Nanobody design against a bacterial NIPSNAP domain-containing protein

The target was a NIPSNAP domain-containing protein from Bacteria, possibly a single domain of it.

Target sequence: MNLRNILMDIHALEEDLIFFENKYGVRSETFYAVYSMGEEPEDDNWVLDFGEWGSVYKTWLVRQAEYRNEVQRIQQQTLTLNGLIQVIQSPVTQPIPA

Starting nanobody (both chains numbered sequentially): DVQLVESGGGLVQPGGSLRLSCAASESISNIRSLAWYRQGPGEQRELVAVIFSGGSTDYADSVKGRFTISRDNAKNMVYLLMSNLRPEDTAVYYCNRLRGRPWGQGTQVTVSS

Structure prediction before any mutation:
């Protein structure tokens, strides 16, 4: 819907992913592949972190998909980078076709 | 450090609704992620809901469709609207920034017939 708001969320989520990756030394996609299979952490201090990390990664995947879908929708109106940037940077002056 | 104070808990019957509030001591406009957590008796604290500065939200599977997190940056408030409450929702609820410490005192929600 609002491409700039989606981008803001993507950037915020990535900062959280980097924090966890640095703390645990594991890339987020590797963490999530194992975590999503239901493995329980053995350290109680990790329980909350892994829940948060999982939520952030899951949300990041959704927002990435929403960004791609919104760009694709805009690209149906223009095939140029200048046109895409103008649509992205415009205030809400042209409703997006359904 | 921003202080977050939870309120709005209470005793409610199954199927009921409550709205929890979280008042911040400073502006929350620059806080990227704010969340509600809960801890039931003898249980580990768990993430319940999170809201990001761009408006994205995420929820624990156990509350999805029943709870709604929101933020009001102008009032420095975070809310958790809880609907269709179940006995399993009985817990102390905490508000914090994602990855934040320390924890506040929380607000007790008890769902009981």
């Amino acid at each position: 819907m609002n491409l700039r708001n989606i981008l803001m969320d993507i950037h915020a989520l990535e900062e959280d992913l980097i924090f966890f990756e640095n703390k645990y030394g594991v890339r987020s996609e590797t963490f999530y592949a194992v975590y999503s299979m239901g493995e329980e952490p053995e350290d109680d201090n990790w329980v909350l972190d892994f829940g948060e990390w999982g939520s952030v990664y899951k949300t990041w995947l959704v927002r990435q998909a929403e960004y791609r879908n919104e760009v694709q929708r805009i690209q149906q109106q223009t095939l140029t980078l200048n046109g895409l940037i103008q649509v992205i940077q415009s205030p809400v002056t042209q409703p997006i076709p359904a | 450090d921003v202080q977050l104070v939870e309120s709005g808990g209470g005793l409610v019957q199954p199927g009921g609704s409550l709205r929890l509030s979280c008042a911040a001591s400073e502006s929350i406009s620059n806080i990227r992620s704010l969340a509600w957590y809960r801890q039931g008796p003898g249980e580990q604290r768990e993430l319940v809901a999170v809201i990001f500065s761009g408006g994205s939200t995420d929820y624990a599977d156990s509350v999805k469709g029943r709870f709604t997190i929101s933020r009001d940056n102008a009032k420095n408030m975070v809310y958790l609207l809880m609907s269709n409450l179940r006995p399993e929702d009985t817990a102390v609820y905490y508000c914090n920034r994602l990855r934040g410490r320390p924890w506040g005192q929380g607000t007790q929600v008890t769902v009981s017939s």

All structures and effects on binding here were computed predictions, presumably reasonable guesses, and none was measured.

Step 1 made the replacements R32->N/L98->D, and the predicted grip on the target loosened sharply. In the parent, CDR1 residue R32 lay against target A12 and formed a salt bridge with E15, while CDR3 residue L98 packed on target E52. The variant had no reliable pose. Removing a positive charge and adding a negative one may both have been costly beside these acidic residues, but the effects could not be separated.

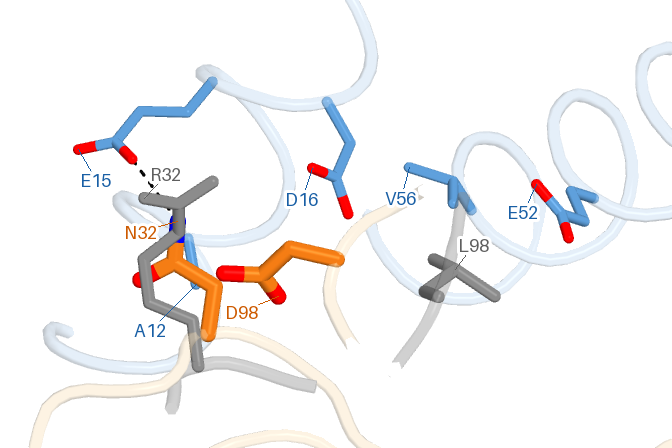
R32->N/L98->D near target A12, E15 and E52, with old side chains in gray, new ones in orange and target residues in blue. Throughout, dashed lines are the polar contacts of just the one model drawn; the text counts only contacts that most of the models share.

Step 2 was L98->F, and predicted affinity improved over the parent. Leucine had reached only target E52, whereas the phenyl ring also lay against S55 and V56, plausibly covering more of that helix. Binder F52 picked up target V56 too, although binder S56 lost its hydrogen bond to target R63. This variant became the parent.

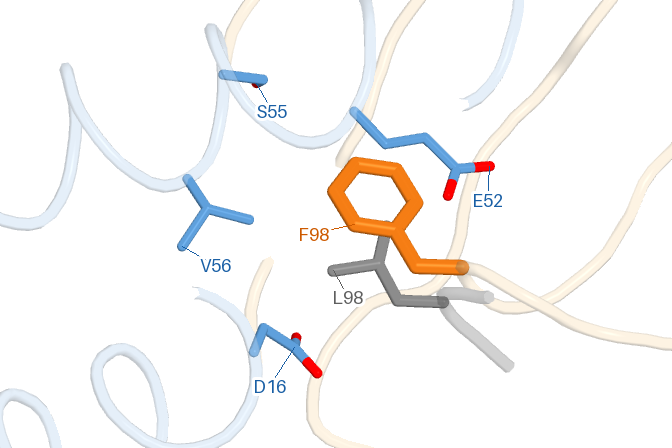
L98->F with target D16, E52, S55 and V56.

Per the model, R32->K in step 3 probably left recognition of the target intact. Lysine kept the salt bridge to target E15 but gave up the parent's bridge to D16 and its packing on A12, which suggested that those two were dispensable. The parent was kept.

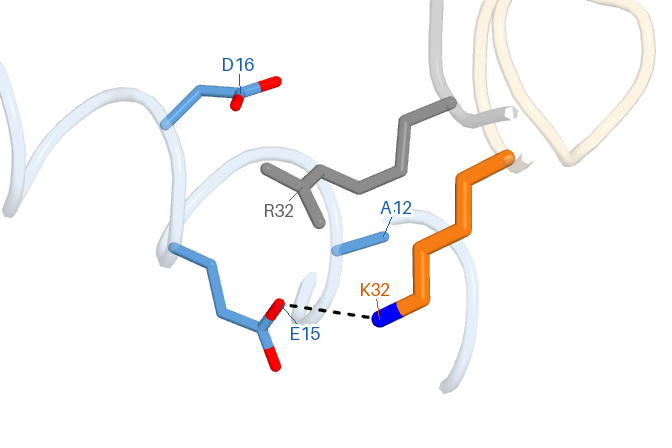
R32->K with target A12, E15 and D16.

With F98->V in step 4, the modelled grip became much looser. Valine still touched target E52 but no longer reached S55 or V56, and binder R99 lost a backbone hydrogen bond to target E52. The short, branched side chain probably filled this site poorly.

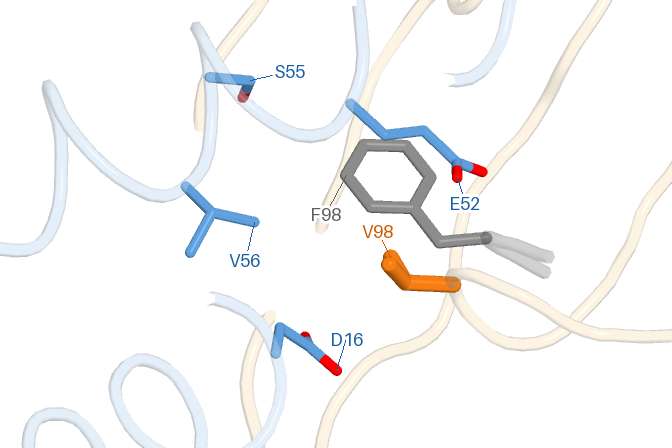
F98->V with target D16, E52, S55 and V56.

Step 5, R99->Y, left predicted affinity far below the parent's. In CDR3, R99 had paired with target D16 while packing on F19 and F20, and with tyrosine no dependable pose emerged. Arginine offers a positive tip and a long stem that can lie against aromatic rings, a combination tyrosine presumably could not replace.

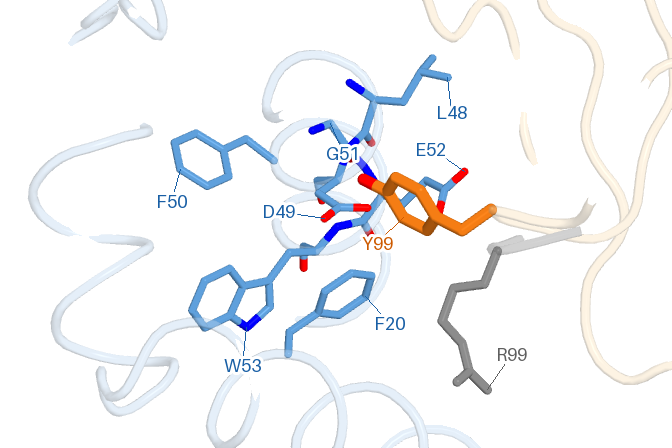
R99->Y laid onto the parent's pose, with target F20, L48, D49 and E52 among the residues drawn.

In step 6, the model indicated that V50->L/G54->R probably impaired recognition severely. At CDR2 position 50, leucine only grazed target S55, as valine had. G54 had been just within reach of target D9, whereas R54 packed on A12 and E15 and formed a salt bridge with E15. That bridge came with a different binding pose, so it was no simple addition to the old interface.

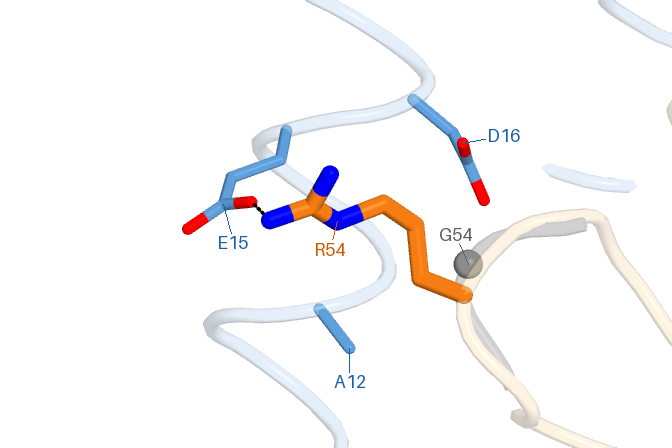
G54->R with target A12, E15 and D16, the old binder laid onto the new pose.

Step 7 combined R32->H/F98->L, and the computed grip neither tightened nor loosened. Histidine stayed on target A12 without arginine's salt bridges, and leucine kept only target E52, on which binder Y37 and L47 now also packed. Since leucine had done less well than phenylalanine before, histidine may have compensated, but it was never tested alone and the contacts did not settle the matter. The parent stayed.

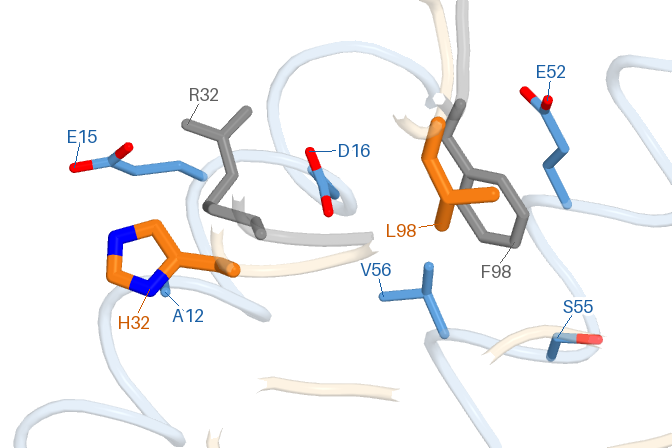
R32->H/F98->L with target A12, E15, D16, E52, S55 and V56.

After F98->R in step 8, predicted affinity was greatly diminished. The ring's packing on target E52, S55 and V56 gave way to a complex the model could not place with confidence. Despite the acidic neighbors, this spot seemed to need a nonpolar surface more than a positive charge.

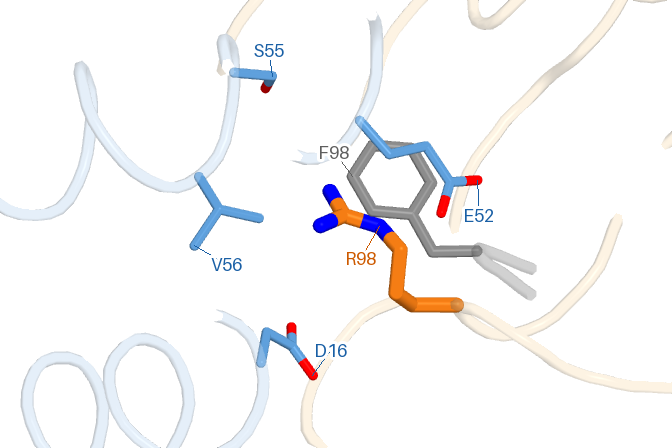
F98->R with target D16, E52, S55 and V56.

According to the model, F98->W in step 9 probably did great harm to recognition. No trustworthy pose was found, although tryptophan is also aromatic. Its double ring may have been too large for the space that phenylalanine occupied against target E52, S55 and V56.

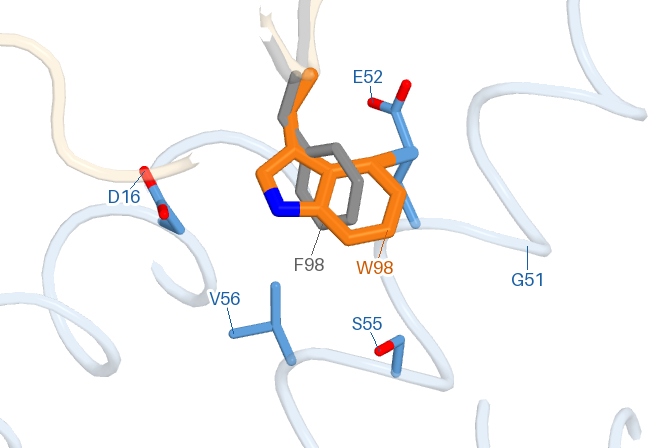
F98->W with target D16, G51, E52, S55 and V56.

Step 10 introduced F52->I in CDR2, and the predicted hold on the target slackened greatly. Binder F52 had spanned two helical stretches of the target, touching L13 on one and V56 and T59 on the other. Isoleucine touched only D9 and L13, and binder D58 stopped packing on target S55. A flat ring apparently suited this position better than a branched aliphatic group.

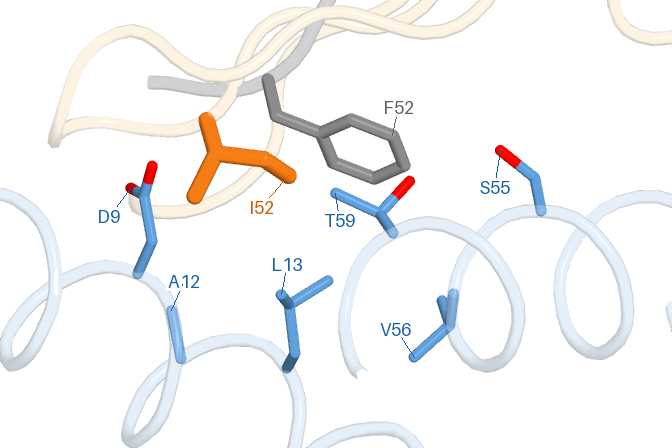
F52->I with target D9, L13, V56 and T59.

For S56->H in step 11, expected affinity fell far short of the parent's. The CDR2 serine had only brushed target T59 and R63. Histidine found no stable contact and the pose shifted, perhaps because this part of the loop had little room for a bulky side chain.

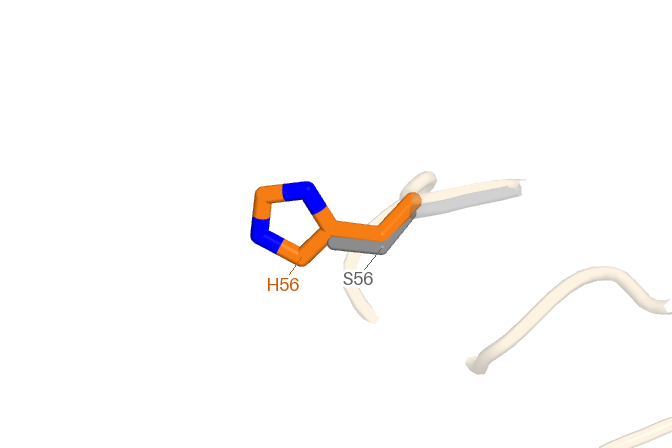
S56->H, the old binder laid onto the new pose, with no target residue close enough to be drawn.

The model suggested that step 12, F52->Y/S56->P, probably impaired recognition. Tyrosine kept the ring's contacts with target L13, V56 and T59, added packing on S55, and hydrogen bonded to S55 and T59. Proline packed on target D9, A12 and L13, away from where serine had sat. These richer contacts belonged to a different pose, and the step could not show which replacement was responsible for the loss.

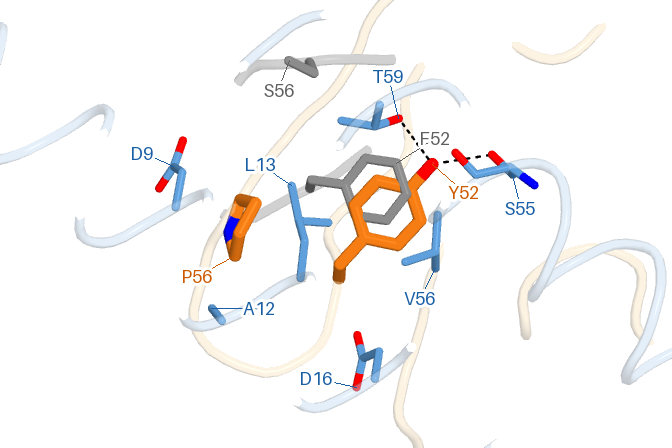
F52->Y/S56->P with target D9, A12, L13, S55, V56 and T59.

Step 13 paired F98->N/R99->K, and the modelled grip weakened drastically. The parent had used these residues to pack on target E52, S55, V56, F19 and F20 and to bridge to D16, but the variant had no credible pose. Keeping a positive charge at 99 was not enough alongside a small polar residue at 98, and lysine's own effect remained unknown.

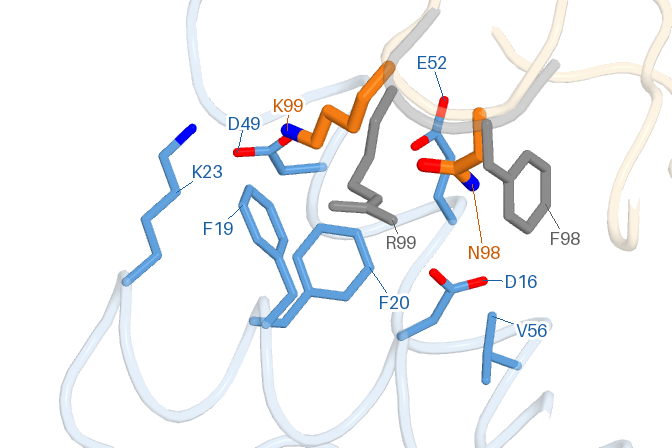
F98->N/R99->K laid onto the parent's pose, with target D16, F19, F20, E52 and V56.

With S56->A/D58->Y in step 14, predicted affinity rose above the parent's. Where serine had made only glancing contact, alanine packed on target D9 and R63 and formed a backbone hydrogen bond to D9, as did binder G54. Tyrosine traded aspartate's hydrogen bond to target S55 and salt bridge to K58 for packing on both. Binder F52 lost target V56 and T59, and binder R32 lost target D16. Closer seating of CDR2 on D9 or one less negative charge could have helped, but neither replacement was tested alone. Both were carried forward into the new parent.

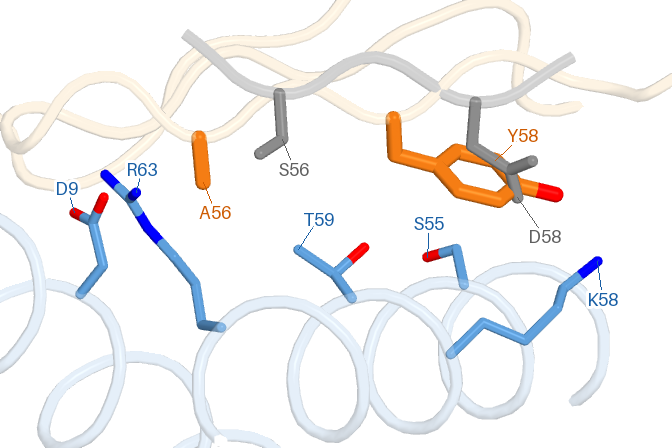
S56->A/D58->Y with target D9, S55, K58, T59 and R63.

In the model, G55->Y in step 15 probably impaired recognition badly. This CDR2 glycine had hydrogen bonded to target D9 through its backbone, and the variant could not be posed reliably. Glycine allows tight turns and close approach, either of which a large ring could have prevented.

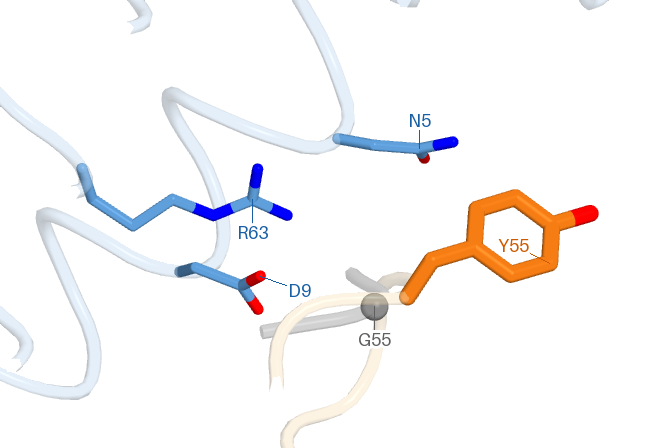
G55->Y laid onto the parent's pose, with target N5, D9 and R63.

Step 16 was S53->G, and the computed grip loosened considerably. Serine had scarcely touched target M8 and D9, and glycine only skimmed target S55 in a shifted pose. Binder G54 and G55 lost their backbone hydrogen bonds to target D9, and binder R32 lost its bridge to target E15. The serine may therefore have mattered mainly by holding CDR2 in shape.

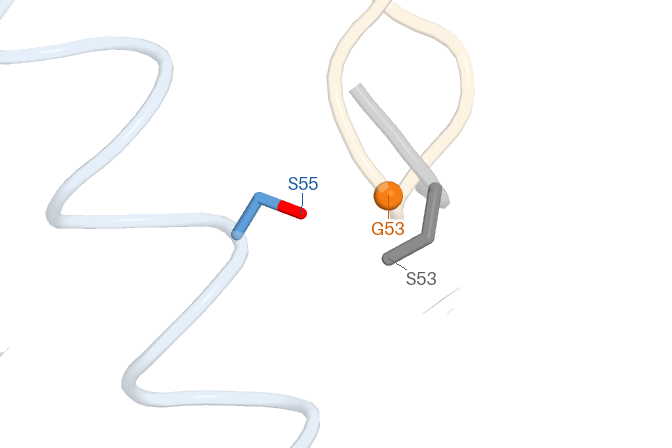
S53->G with target S55, the old binder laid onto the new pose.

Step 17, R101->F, brought a steep drop in predicted affinity. The CDR3 arginine had formed a salt bridge with target E52, while phenylalanine made no lasting contact. Binder F98 also lost the packing it had in this parent on target D16. A few gains elsewhere did not compensate, which pointed to the charge pair as important.

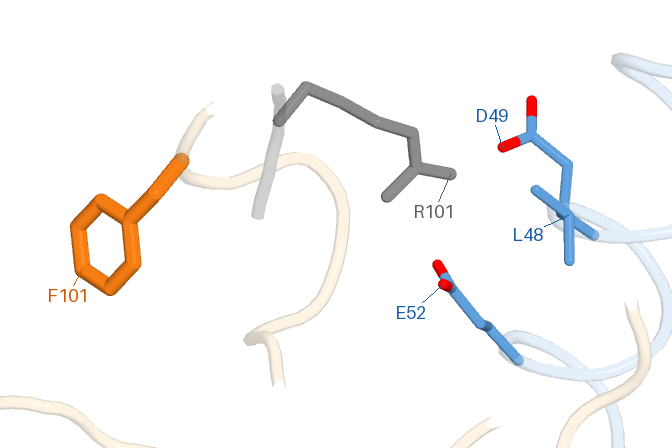
R101->F with target L48, D49 and E52.

Per the model, F52->Y in step 18 probably enhanced recognition. In this parent the binder's ring packed only on target L13, and tyrosine kept that contact and extended to D9. The small gain in coverage might account for the result, as no new hydrogen bond appeared. It also cast suspicion on the proline in step 12, although the parent had been different then. The replacement was carried forward.

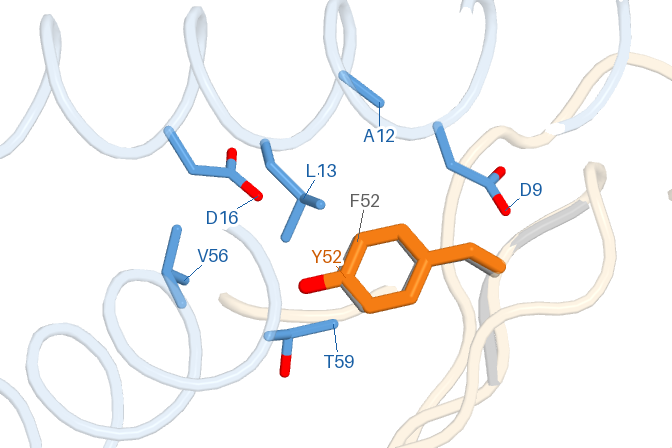
F52->Y with target D9, A12, L13, D16, V56 and T59.

With R99->W in step 19, the predicted grip became far looser. Tryptophan left arginine's site at target D16, F19 and F20 and packed on L48. The pose shifted, with binder R32 moving from target A12 and E15 to F19, and binder S33 hydrogen bonding to target E52. As with tyrosine, an uncharged ring seemed unable to anchor this position.

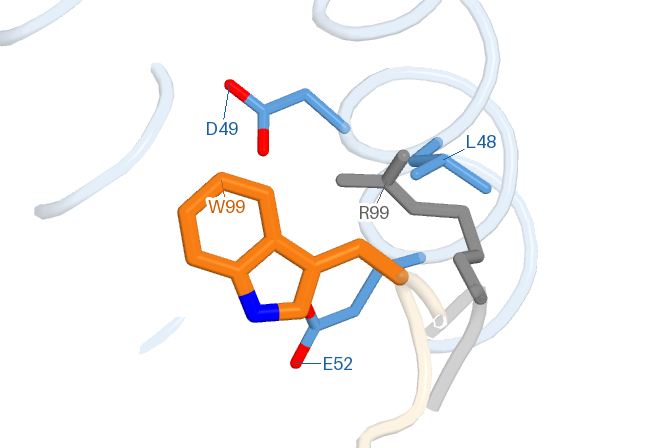
R99->W with target L48, D49 and E52, the old binder laid onto the new pose.

The best design overall came from step 18 and carried F52->Y/S56->A/D58->Y/L98->F. It was predicted to bind far better than the starting nanobody, with a confidently modelled interface.

Final sequence: DVQLVESGGGLVQPGGSLRLSCAASESISNIRSLAWYRQGPGEQRELVAVIYSGGATYYADSVKGRFTISRDNAKNMVYLLMSNLRPEDTAVYYCNRFRGRPWGQGTQVTVSS

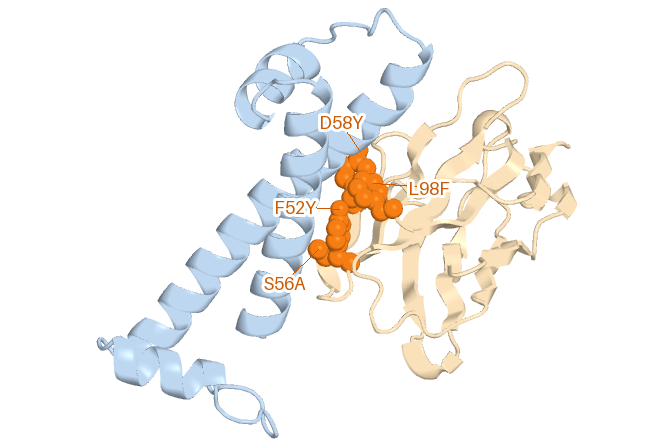
The final complex, with the target in pale blue, the binder in pale orange and the side chains that differ from the start as orange spheres.

Overall, the predictions favored a binder that met this acidic, helical surface with well-placed positive charges and rings of the right size. In CDR3, they favored arginine at 99 for target D16, F19 and F20, arginine at 101 for target E52, and phenylalanine at 98 against target D16, E52 and V56. Leucine was workable at 98, but valine, tryptophan and arginine were not. CDR1 position 32 was more forgiving, accepting lysine, or histidine together with L98.

In CDR2, they favored tyrosine at 52 over target D9 and L13, serine at 53, and a compact G54, G55 and A56 turn offering its backbone to target D9, with A56 paired with Y58 on target S55. Framework residues Y37, Q44, L47 and W103 covered target D44, V47, L48 and E52 but were never varied. The predictions argued against bulk in the CDR2 turn, glycine at 53, isoleucine at 52, aromatic rings in place of R99 or R101, and trusting extra contacts that came with a change of pose.